An antibody Fv against a bacterial TonB C-terminal domain-containing protein

The starting design is an antibody Fv that sits across the β-strands of a bacterial TonB C-terminal domain-containing protein and reaches a nearby helix. All structures and binding outcomes here are computed, so they are plausible estimates at best and none has been measured.

Target sequence: MTNLALLPMPVPSKVRPYTLVAVFEVDEQGHAKLLHFNESKDASYNKKIRAMLAEIRFRPATKPDGTPVRDTTSIVAEARL

Starting design: VH: EVQLVESGGGLVKPGGSLRLSCAASGYTFRTELMHWVRQAPGKGLEWIGYIFDKYGITHYNEKFKTRFTISVDKAKNSAYLQMNSLRAEDTAVYYCTRLYTRFNSNSYWGQGTLVTVSS VL: DIQMTQSPSSLSASVGDRVTITCRASEDISNDLAWYQQKPGKVPKLLIYDASKLQTGVPSRFSGTGSGTDYTLTISSLQPEDVATYFCQQNFYNDHTFGQGTKLEIK

Predicted complex (target, then binder):
Amino acid sequence: MTNLALLPMPVPSKVRPYTLVAVFEVDEQGHAKLLHFNESKDASYNKKIRAMLAEIRFRPATKPDGTPVRDTTSIVAEARL
Amino acid sequence: EVQLVESGGGLVKPGGSLRLSCAASGYTFRTELMHWVRQAPGKGLEWIGYIFDKYGITHYNEKFKTRFTISVDKAKNSAYLQMNSLRAEDTAVYYCTRLYTRFNSNSYWGQGTLVTVSS
Amino acid sequence: DIQMTQSPSSLSASVGDRVTITCRASEDISNDLAWYQQKPGKVPKLLIYDASKLQTGVPSRFSGTGSGTDYTLTISSLQPEDVATYFCQQNFYNDHTFGQGTKLEIK
């Protein structure tokens, strides 16, 4: 998956290179809470990252029988030089 | 149920080091965020940092970042707080805790372990 | 660093009084705020999460309100067992900052 599909554009040059790793806790209904992301060097860009992360929707994890369970998941996105 | 038990507190001289331990039952440190919080006698709560071992994540209050290190031993299901270059103001009860998350309405705290930094 | 400022630092009230405690964040924390109660000699206990949601087992006389930077914990009718220090804590940023605490006593 291309990393630019997930990062808010434009990515500031002083932030590059940057690998976003964001971890979420996802409930049985697919609602997610951001637990952590590795902040960039640019505070204003971090606010854009948080806004983008707030819009992400996840499918809940399931047991082998298909029953939804709460679990953690991560996303990864890169911005090269 | 969930139990968190801190140990390793005691008297240490300024400039010294100490490692605190937190043993867990009913809770797996690898897959849960775990925090260290301290409380100086008669004072408020001060967040130190957290670890999410599954993702290799640590994050620290900037005040402690250079002197304190959080780690997990998966085999023992234990978490540690390594404290170096201790000062008198580090005297406090230290708690390992699971702070609230959106999906887990429970918050779990150990009983705390006292660290006293004095000549 | 985000700062959490509680007010007042301490207060004394009578049984049956309505008590309010405020917490101000230095930045918008989007209701990602918890209230903890610490009774004397005990460890902290979660009362309120997401600014307004009551933790299971917490008496309904406790409530939380607020948004943005300003949040309030209310005890509608103070009871003797509510003697404690109360802390707010933000969970929006990675630095999970506590307020300095509000010590509540009974007259």

Numbering is sequential along each chain, not by an antibody scheme. In CDR-H2, heavy-chain Phe52 lies against target Val23, Leu35 and Thr72, while heavy-chain Tyr50 and Tyr55 hydrogen-bond to target His36 and Thr72, respectively. In CDR-H3, heavy-chain Arg102 and Phe103 cover target Asp27 and His31 through Lys33. Light-chain Asp32 forms a salt bridge with target Lys33, and light-chain Phe92 and Tyr93 rest on the target's helical Arg50.

1. Heavy-chain Tyr50→Arg with light-chain Asn94→Gly is predicted to bind much worse than the starting design. The tyrosine hydrogen-bonds to target His36, and the asparagine to the backbone of target Phe37. The variant has no reliable pose, so its contacts are unknown, but disturbing these neighbouring bonds together plausibly loosens the hold on that strand.

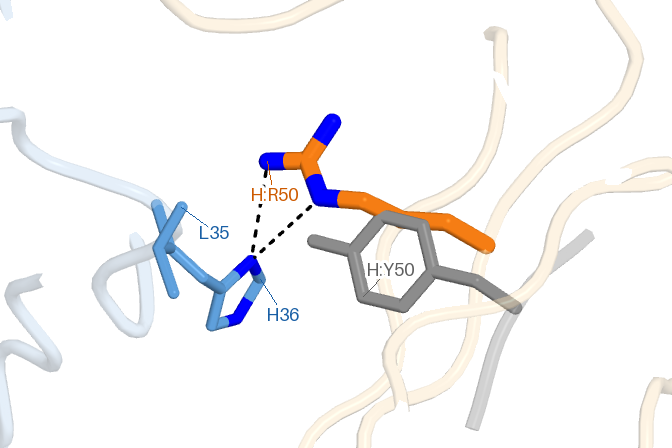
Heavy-chain Tyr50→Arg, with the old side chain in gray, the new one in orange, and target Leu35 and His36 in blue. Only one of the repeated predictions is pictured each time, with dashes for its possible hydrogen bonds; only those that persist from model to model count as bonds in the text.

2. With heavy-chain Tyr50→Ser and light-chain Asn91→Tyr, predicted binding is greatly reduced. Serine is probably too short to reach target His36 as tyrosine does, and a large ring may fit poorly where the asparagine only grazes target Lys33. Both are inferences, since the variant cannot be placed with confidence.

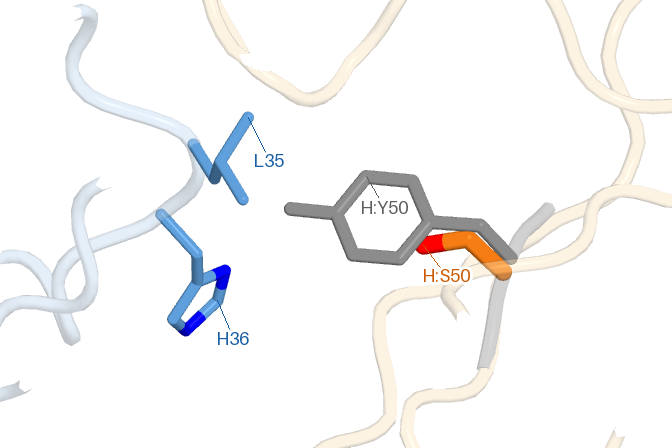
Heavy-chain Tyr50→Ser near target Leu35 and His36, with the variant overlaid on the earlier pose.

3. Heavy-chain Tyr50→Asp and Arg102→Lys together sharply reduce predicted binding. The arginine lies along target Lys33 and bonds to the backbone of target Ala32; lysine keeps its charge but lacks its branched tip. Aspartate, meanwhile, lacks tyrosine's reach toward target His36. No dependable pose emerges, and the effects cannot be separated.

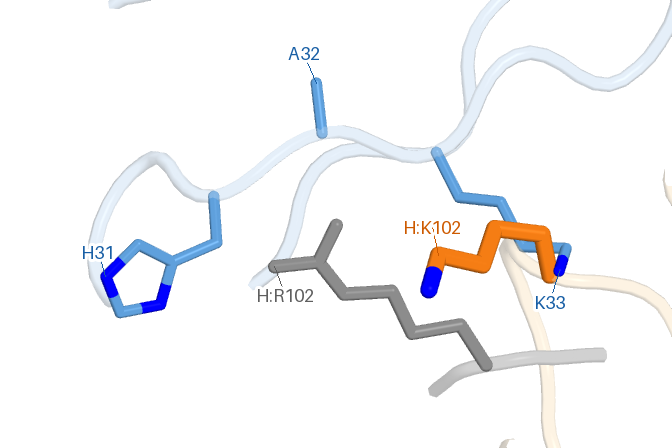
Heavy-chain Arg102→Lys near target His31, Ala32 and Lys33, overlaid on the earlier pose.

4. The variant with heavy-chain Lys54→His and light-chain Asp32→Tyr is predicted to bind far worse. The original residues supply a hydrogen bond to target Thr72 and the salt bridge to target Lys33, respectively. Neutral tyrosine cannot replace that charge pairing, which may contribute, although the variant's placement is too uncertain to tell.

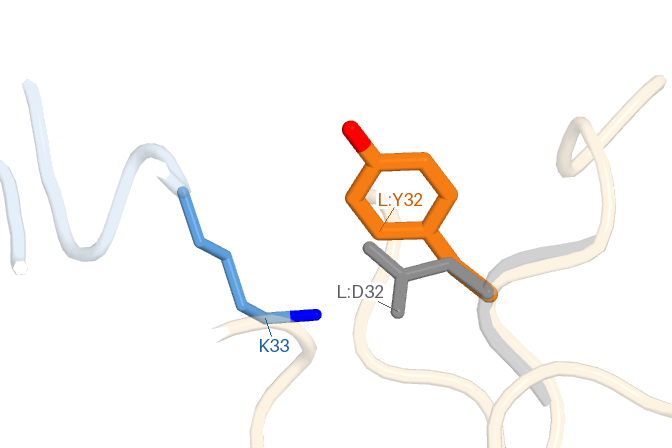
Light-chain Asp32→Tyr beside target Lys33, overlaid on the earlier pose.

5. Heavy-chain Ile57→Val with Thr101→Glu improves predicted binding, and this variant becomes the current lead. The smaller valine still rests on target His36, and glutamate reaches target Leu35, whereas threonine has no lasting contact. Heavy-chain Tyr55 also gains contact with target Thr73 and hydrogen bonds to the backbone of target Thr72 and Thr73. This closer fit may explain the gain, but neither replacement can be credited alone.

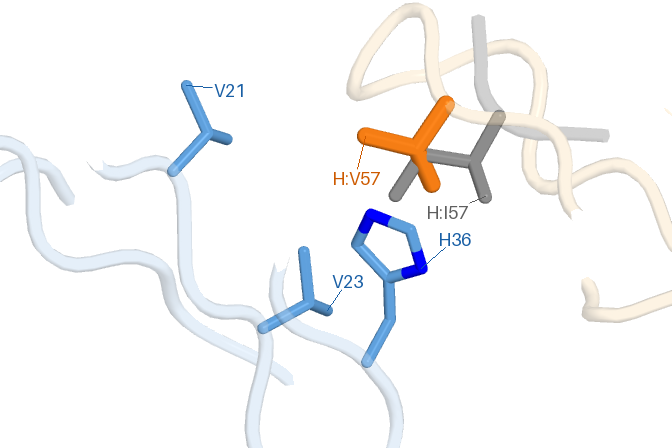
Heavy-chain Ile57→Val with target Val21, Val23 and His36.

6. With heavy-chain Phe52→Ser and Val57→Phe, predicted binding falls far below that of the current lead. Serine gives up the ring's contacts with target Val23, Leu35 and Thr72, while the new phenylalanine spreads over target Val21 and His36 through Asn38. The pose shifts: heavy-chain Tyr50 loses target His36, and heavy-chain Tyr55 trades target Val23 for Val21. A ring added elsewhere apparently does not substitute for the one removed.

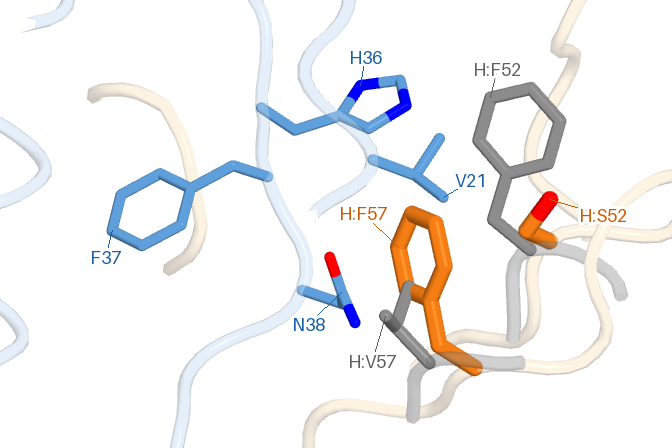
Heavy-chain Val57→Phe and Phe52→Ser near target Val21, His36, Phe37 and Asn38, with the old binder overlaid on the new pose.

7. Heavy-chain Val57→Asp with light-chain Asn94→Arg is predicted to bind much worse. A charged group replaces the nonpolar contact with target His36, and a long cation replaces the compact amide bonded to the backbone of target Phe37. Either could be hard to accommodate against the strand, but there is no trustworthy pose to show which.

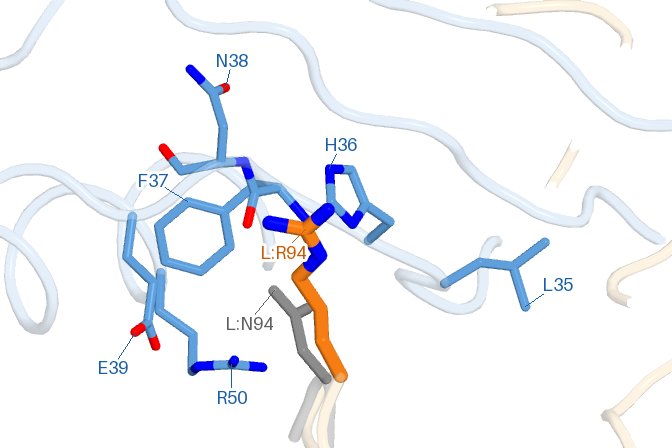
Light-chain Asn94→Arg near target Leu35 through Glu39 and Arg50, overlaid on the earlier pose.

8. The replacements heavy-chain Tyr55→His and Phe103→Gln reduce predicted binding. In the current lead, the phenylalanine spans target Glu25, Asp27, His31 through Lys33, and Arg70; glutamine merely brushes target Asp27 and Glu28. Histidine touches target Val21 and bonds to Ser74, but lacks tyrosine's bonds to target Thr72 and Thr73. The binder shifts, pairing heavy-chain Glu32 with target Arg70 while also bringing it near the like-charged target Asp71. The new contacts seem a poor exchange for those of the larger rings.

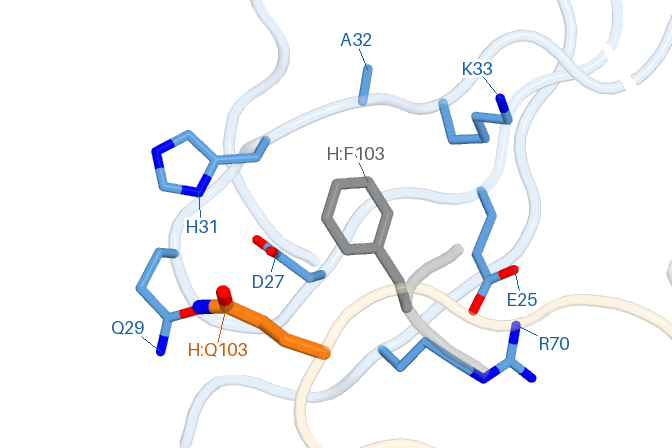
Heavy-chain Phe103→Gln among target Glu25, Asp27, His31, Lys33 and Arg70.

9. Heavy-chain Tyr50→Asn with Thr58→Gln brings a large drop in predicted binding. The tyrosine both leans on and bonds to target His36, which the threonine scarcely reaches. Loss of the ring is therefore the likelier cause, though the variant yields no reliable structure to confirm it.

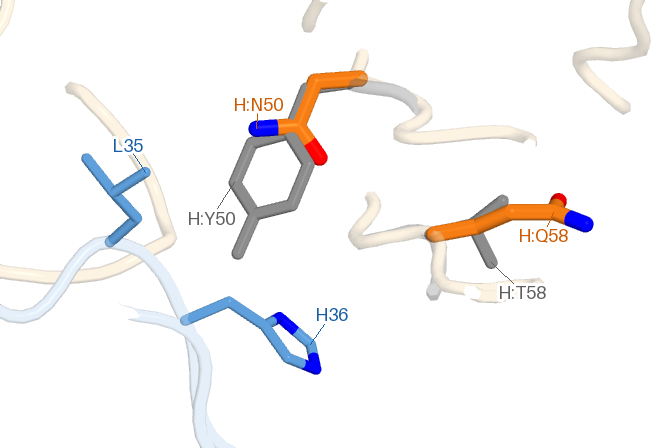
Heavy-chain Tyr50→Asn and Thr58→Gln near target Leu35 and His36, overlaid on the earlier pose.

10. Combining heavy-chain Tyr50→Phe and Phe103→Asp gives a variant predicted to bind far worse. The first replacement removes the hydroxyl that can bond to target His36. The second puts a negative charge where a ring lies against target Glu25 and Asp27, inviting repulsion. With the pose unresolved and both changed at once, the value of the hydroxyl alone remains unknown.

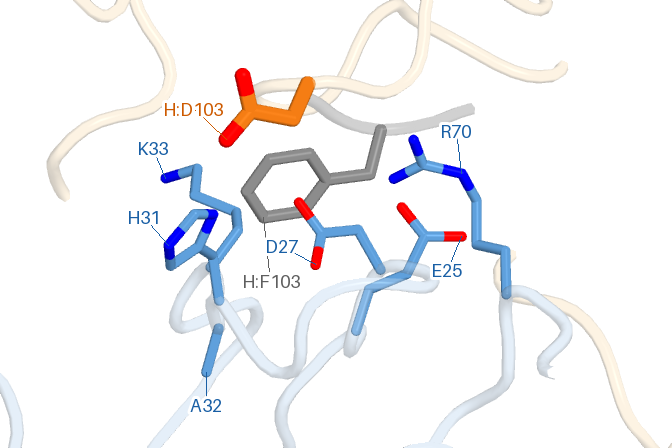
Heavy-chain Phe103→Asp among target Glu25, Asp27, His31, Lys33 and Arg70.

11. With heavy-chain Thr58→Trp and His59→Lys, predicted binding is greatly reduced. Both original residues only skim target His36. Tryptophan does the same, and lysine makes glancing contact with target Glu39. These marginal contacts do not explain so large a loss.

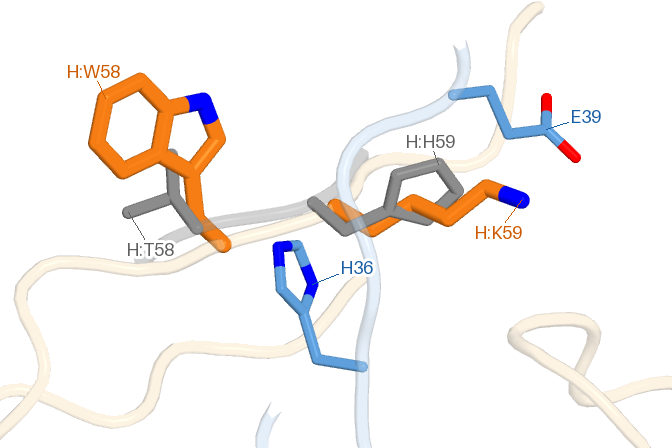
Heavy-chain His59→Lys and Thr58→Trp with target His36 and Glu39.

12. Heavy-chain Phe52→Asn with Arg102→Gln is predicted to bind much worse. A small polar amide is probably a poor match for the largely nonpolar patch of target Val23, Leu35 and Thr72. The arginine's contact with target Lys33 may suffer too, but the variant's position on the target is uncertain.

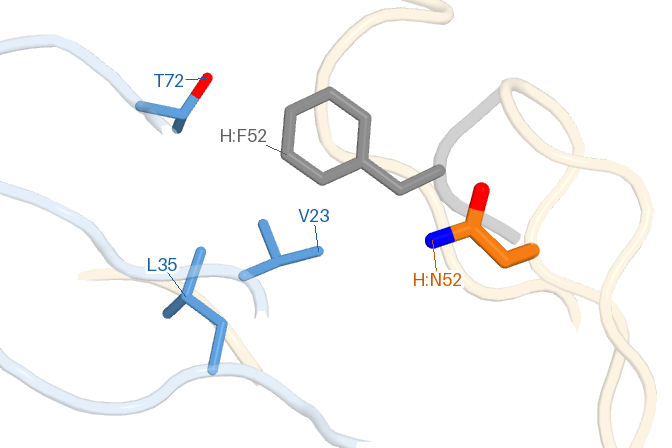
Heavy-chain Phe52→Asn with target Val23, Leu35 and Thr72.

13. Heavy-chain Phe52→Pro and Val57→Ile together reduce predicted binding severely, leaving no credible pose. Isoleucine already sits against target His36 in the starting design, so suspicion falls mainly on proline. It removes the ring from target Val23, Leu35 and Thr72 and may also distort the loop's backbone.

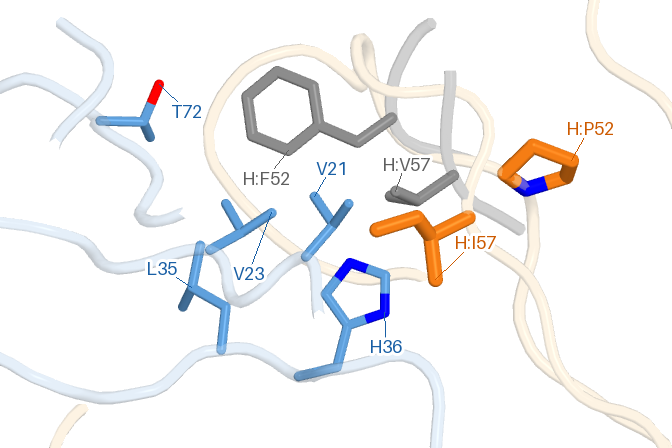
Heavy-chain Val57→Ile and Phe52→Pro with target Val21, Val23, Leu35, His36 and Thr72.

14. The variant with heavy-chain Phe52→Pro and Tyr55→Phe is predicted to bind far worse. Besides losing the ring over target Val23 and Leu35, it lacks the hydroxyl available for bonding to target Thr72 and Thr73. Its contacts cannot be assigned, but both the nonpolar and the polar hold of CDR-H2 are probably weakened.

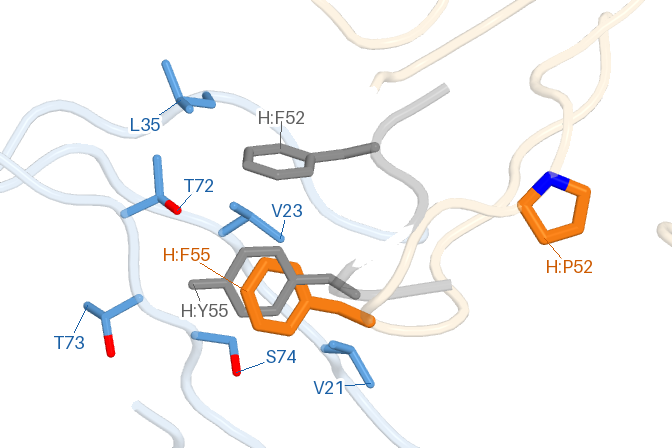
Heavy-chain Tyr55→Phe and Phe52→Pro with target Val23, Leu35 and Thr72 through Ser74.

15. Heavy-chain Thr58→Lys with light-chain Phe92→Tyr is predicted to bind better, and both replacements pass into the current lead. Lysine, like threonine, hardly meets target His36. Tyrosine keeps phenylalanine's packing against target Arg50 and the hydrogen bond made through its own backbone. The contacts are essentially the same and leave the improvement unexplained.

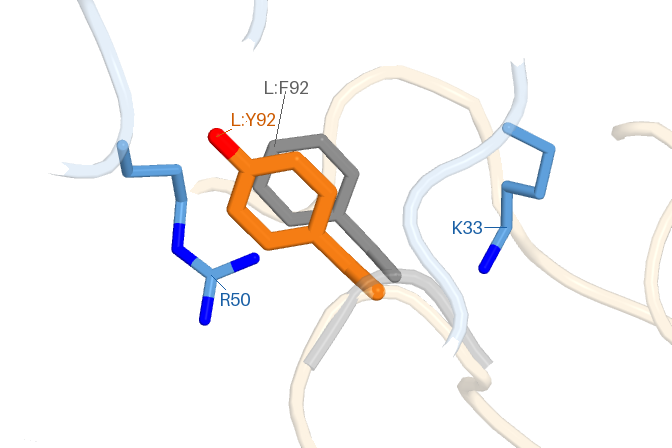
Light-chain Phe92→Tyr with target Lys33 and Arg50.

16. With heavy-chain Glu101→Thr and light-chain Ile29→Val, predicted binding is improved, making this the current lead. The restored threonine exchanges glutamate's contact with target Leu35 for a hydrogen bond to target Glu25, and the backbone of heavy-chain Phe103 gains a bond to the same residue. Removing a negative charge may ease the loop's approach to that carboxylate. Light-chain position 29 has no lasting target contact before or after, though an indirect contribution is possible.

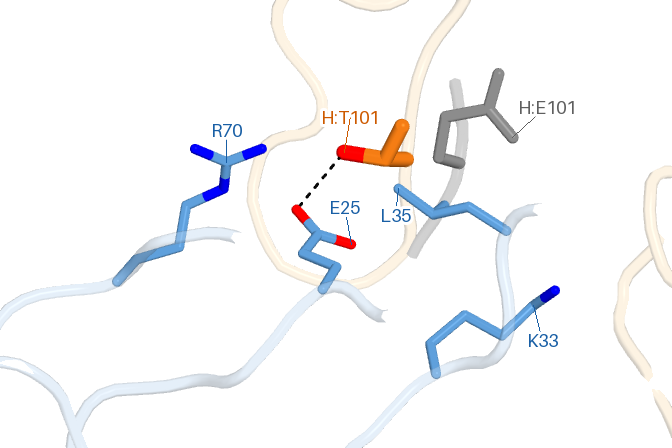
Heavy-chain Glu101→Thr with target Glu25, Lys33, Leu35 and Arg70.

17. Heavy-chain Arg102→Ser with light-chain Asp32→Glu leaves predicted binding about unchanged, and neither is carried forward. Serine still touches target Lys33, and glutamate preserves the salt bridge to it. Backbone hydrogen bonds from heavy-chain position 102 to target Glu25 and from light-chain Asn91 to target Lys33 disappear, with little apparent net cost.

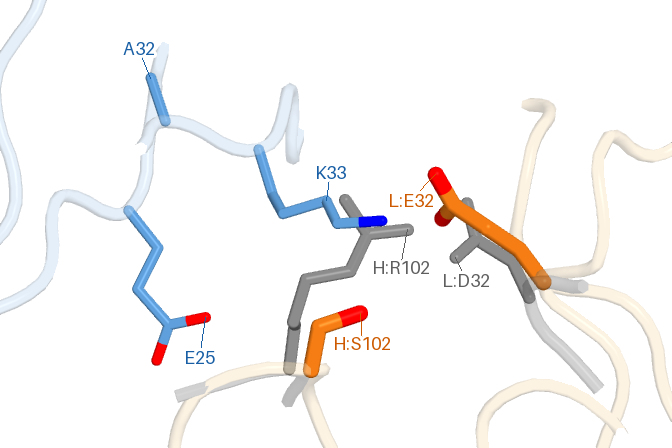
Heavy-chain Arg102→Ser and light-chain Asp32→Glu with target Glu25, Ala32 and Lys33.

The best design overall is variant 16, which has a confidently modelled interface and is predicted to bind far better than the start. It carries heavy-chain Ile57→Val and Thr58→Lys and light-chain Ile29→Val and Phe92→Tyr, with heavy-chain position 101 back at threonine.

Final design: VH: EVQLVESGGGLVKPGGSLRLSCAASGYTFRTELMHWVRQAPGKGLEWIGYIFDKYGVKHYNEKFKTRFTISVDKAKNSAYLQMNSLRAEDTAVYYCTRLYTRFNSNSYWGQGTLVTVSS VL: DIQMTQSPSSLSASVGDRVTITCRASEDVSNDLAWYQQKPGKVPKLLIYDASKLQTGVPSRFSGTGSGTDYTLTISSLQPEDVATYFCQQNYYNDHTFGQGTKLEIK

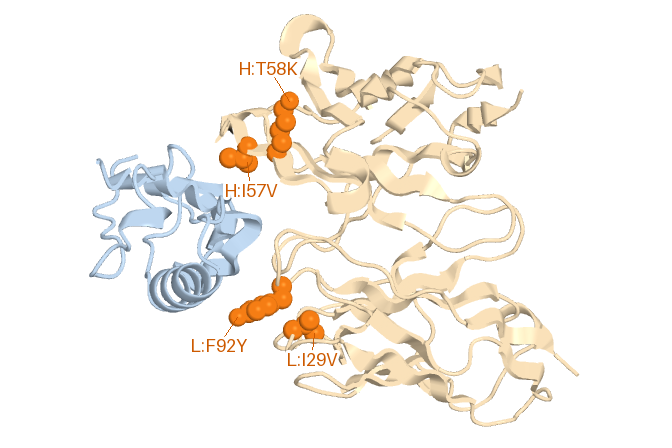
The final complex, with the target in pale blue, the binder in pale orange and the side chains that differ from the start as orange spheres.

Because replacements come in pairs, preferences at single positions are inferences. The predictions favor an interface carried by heavy-chain aromatics: Tyr50 against target His36, Phe52 over target Val23 and Thr72, Tyr55 bonded to target Thr72 and Thr73, and Phe103 across the surface around target Glu25, His31 and Arg70. Beside them, they favor a small nonpolar side chain at heavy-chain position 57 and a neutral hydrogen-bonding one at 101, facing target Glu25.

On the light chain, they favor an acid at position 32 for target Lys33, aromatics at 92 and 93 against target Arg50, and asparagine at 94 for the backbone of target Phe37. Heavy-chain position 102 appears to tolerate a small side chain, at least alongside light-chain Glu32. The predictions argue against exchanging the central rings for small, polar or charged residues, removing the acid that pairs with target Lys33, and placing bulky rings at heavy-chain positions 57 and 58.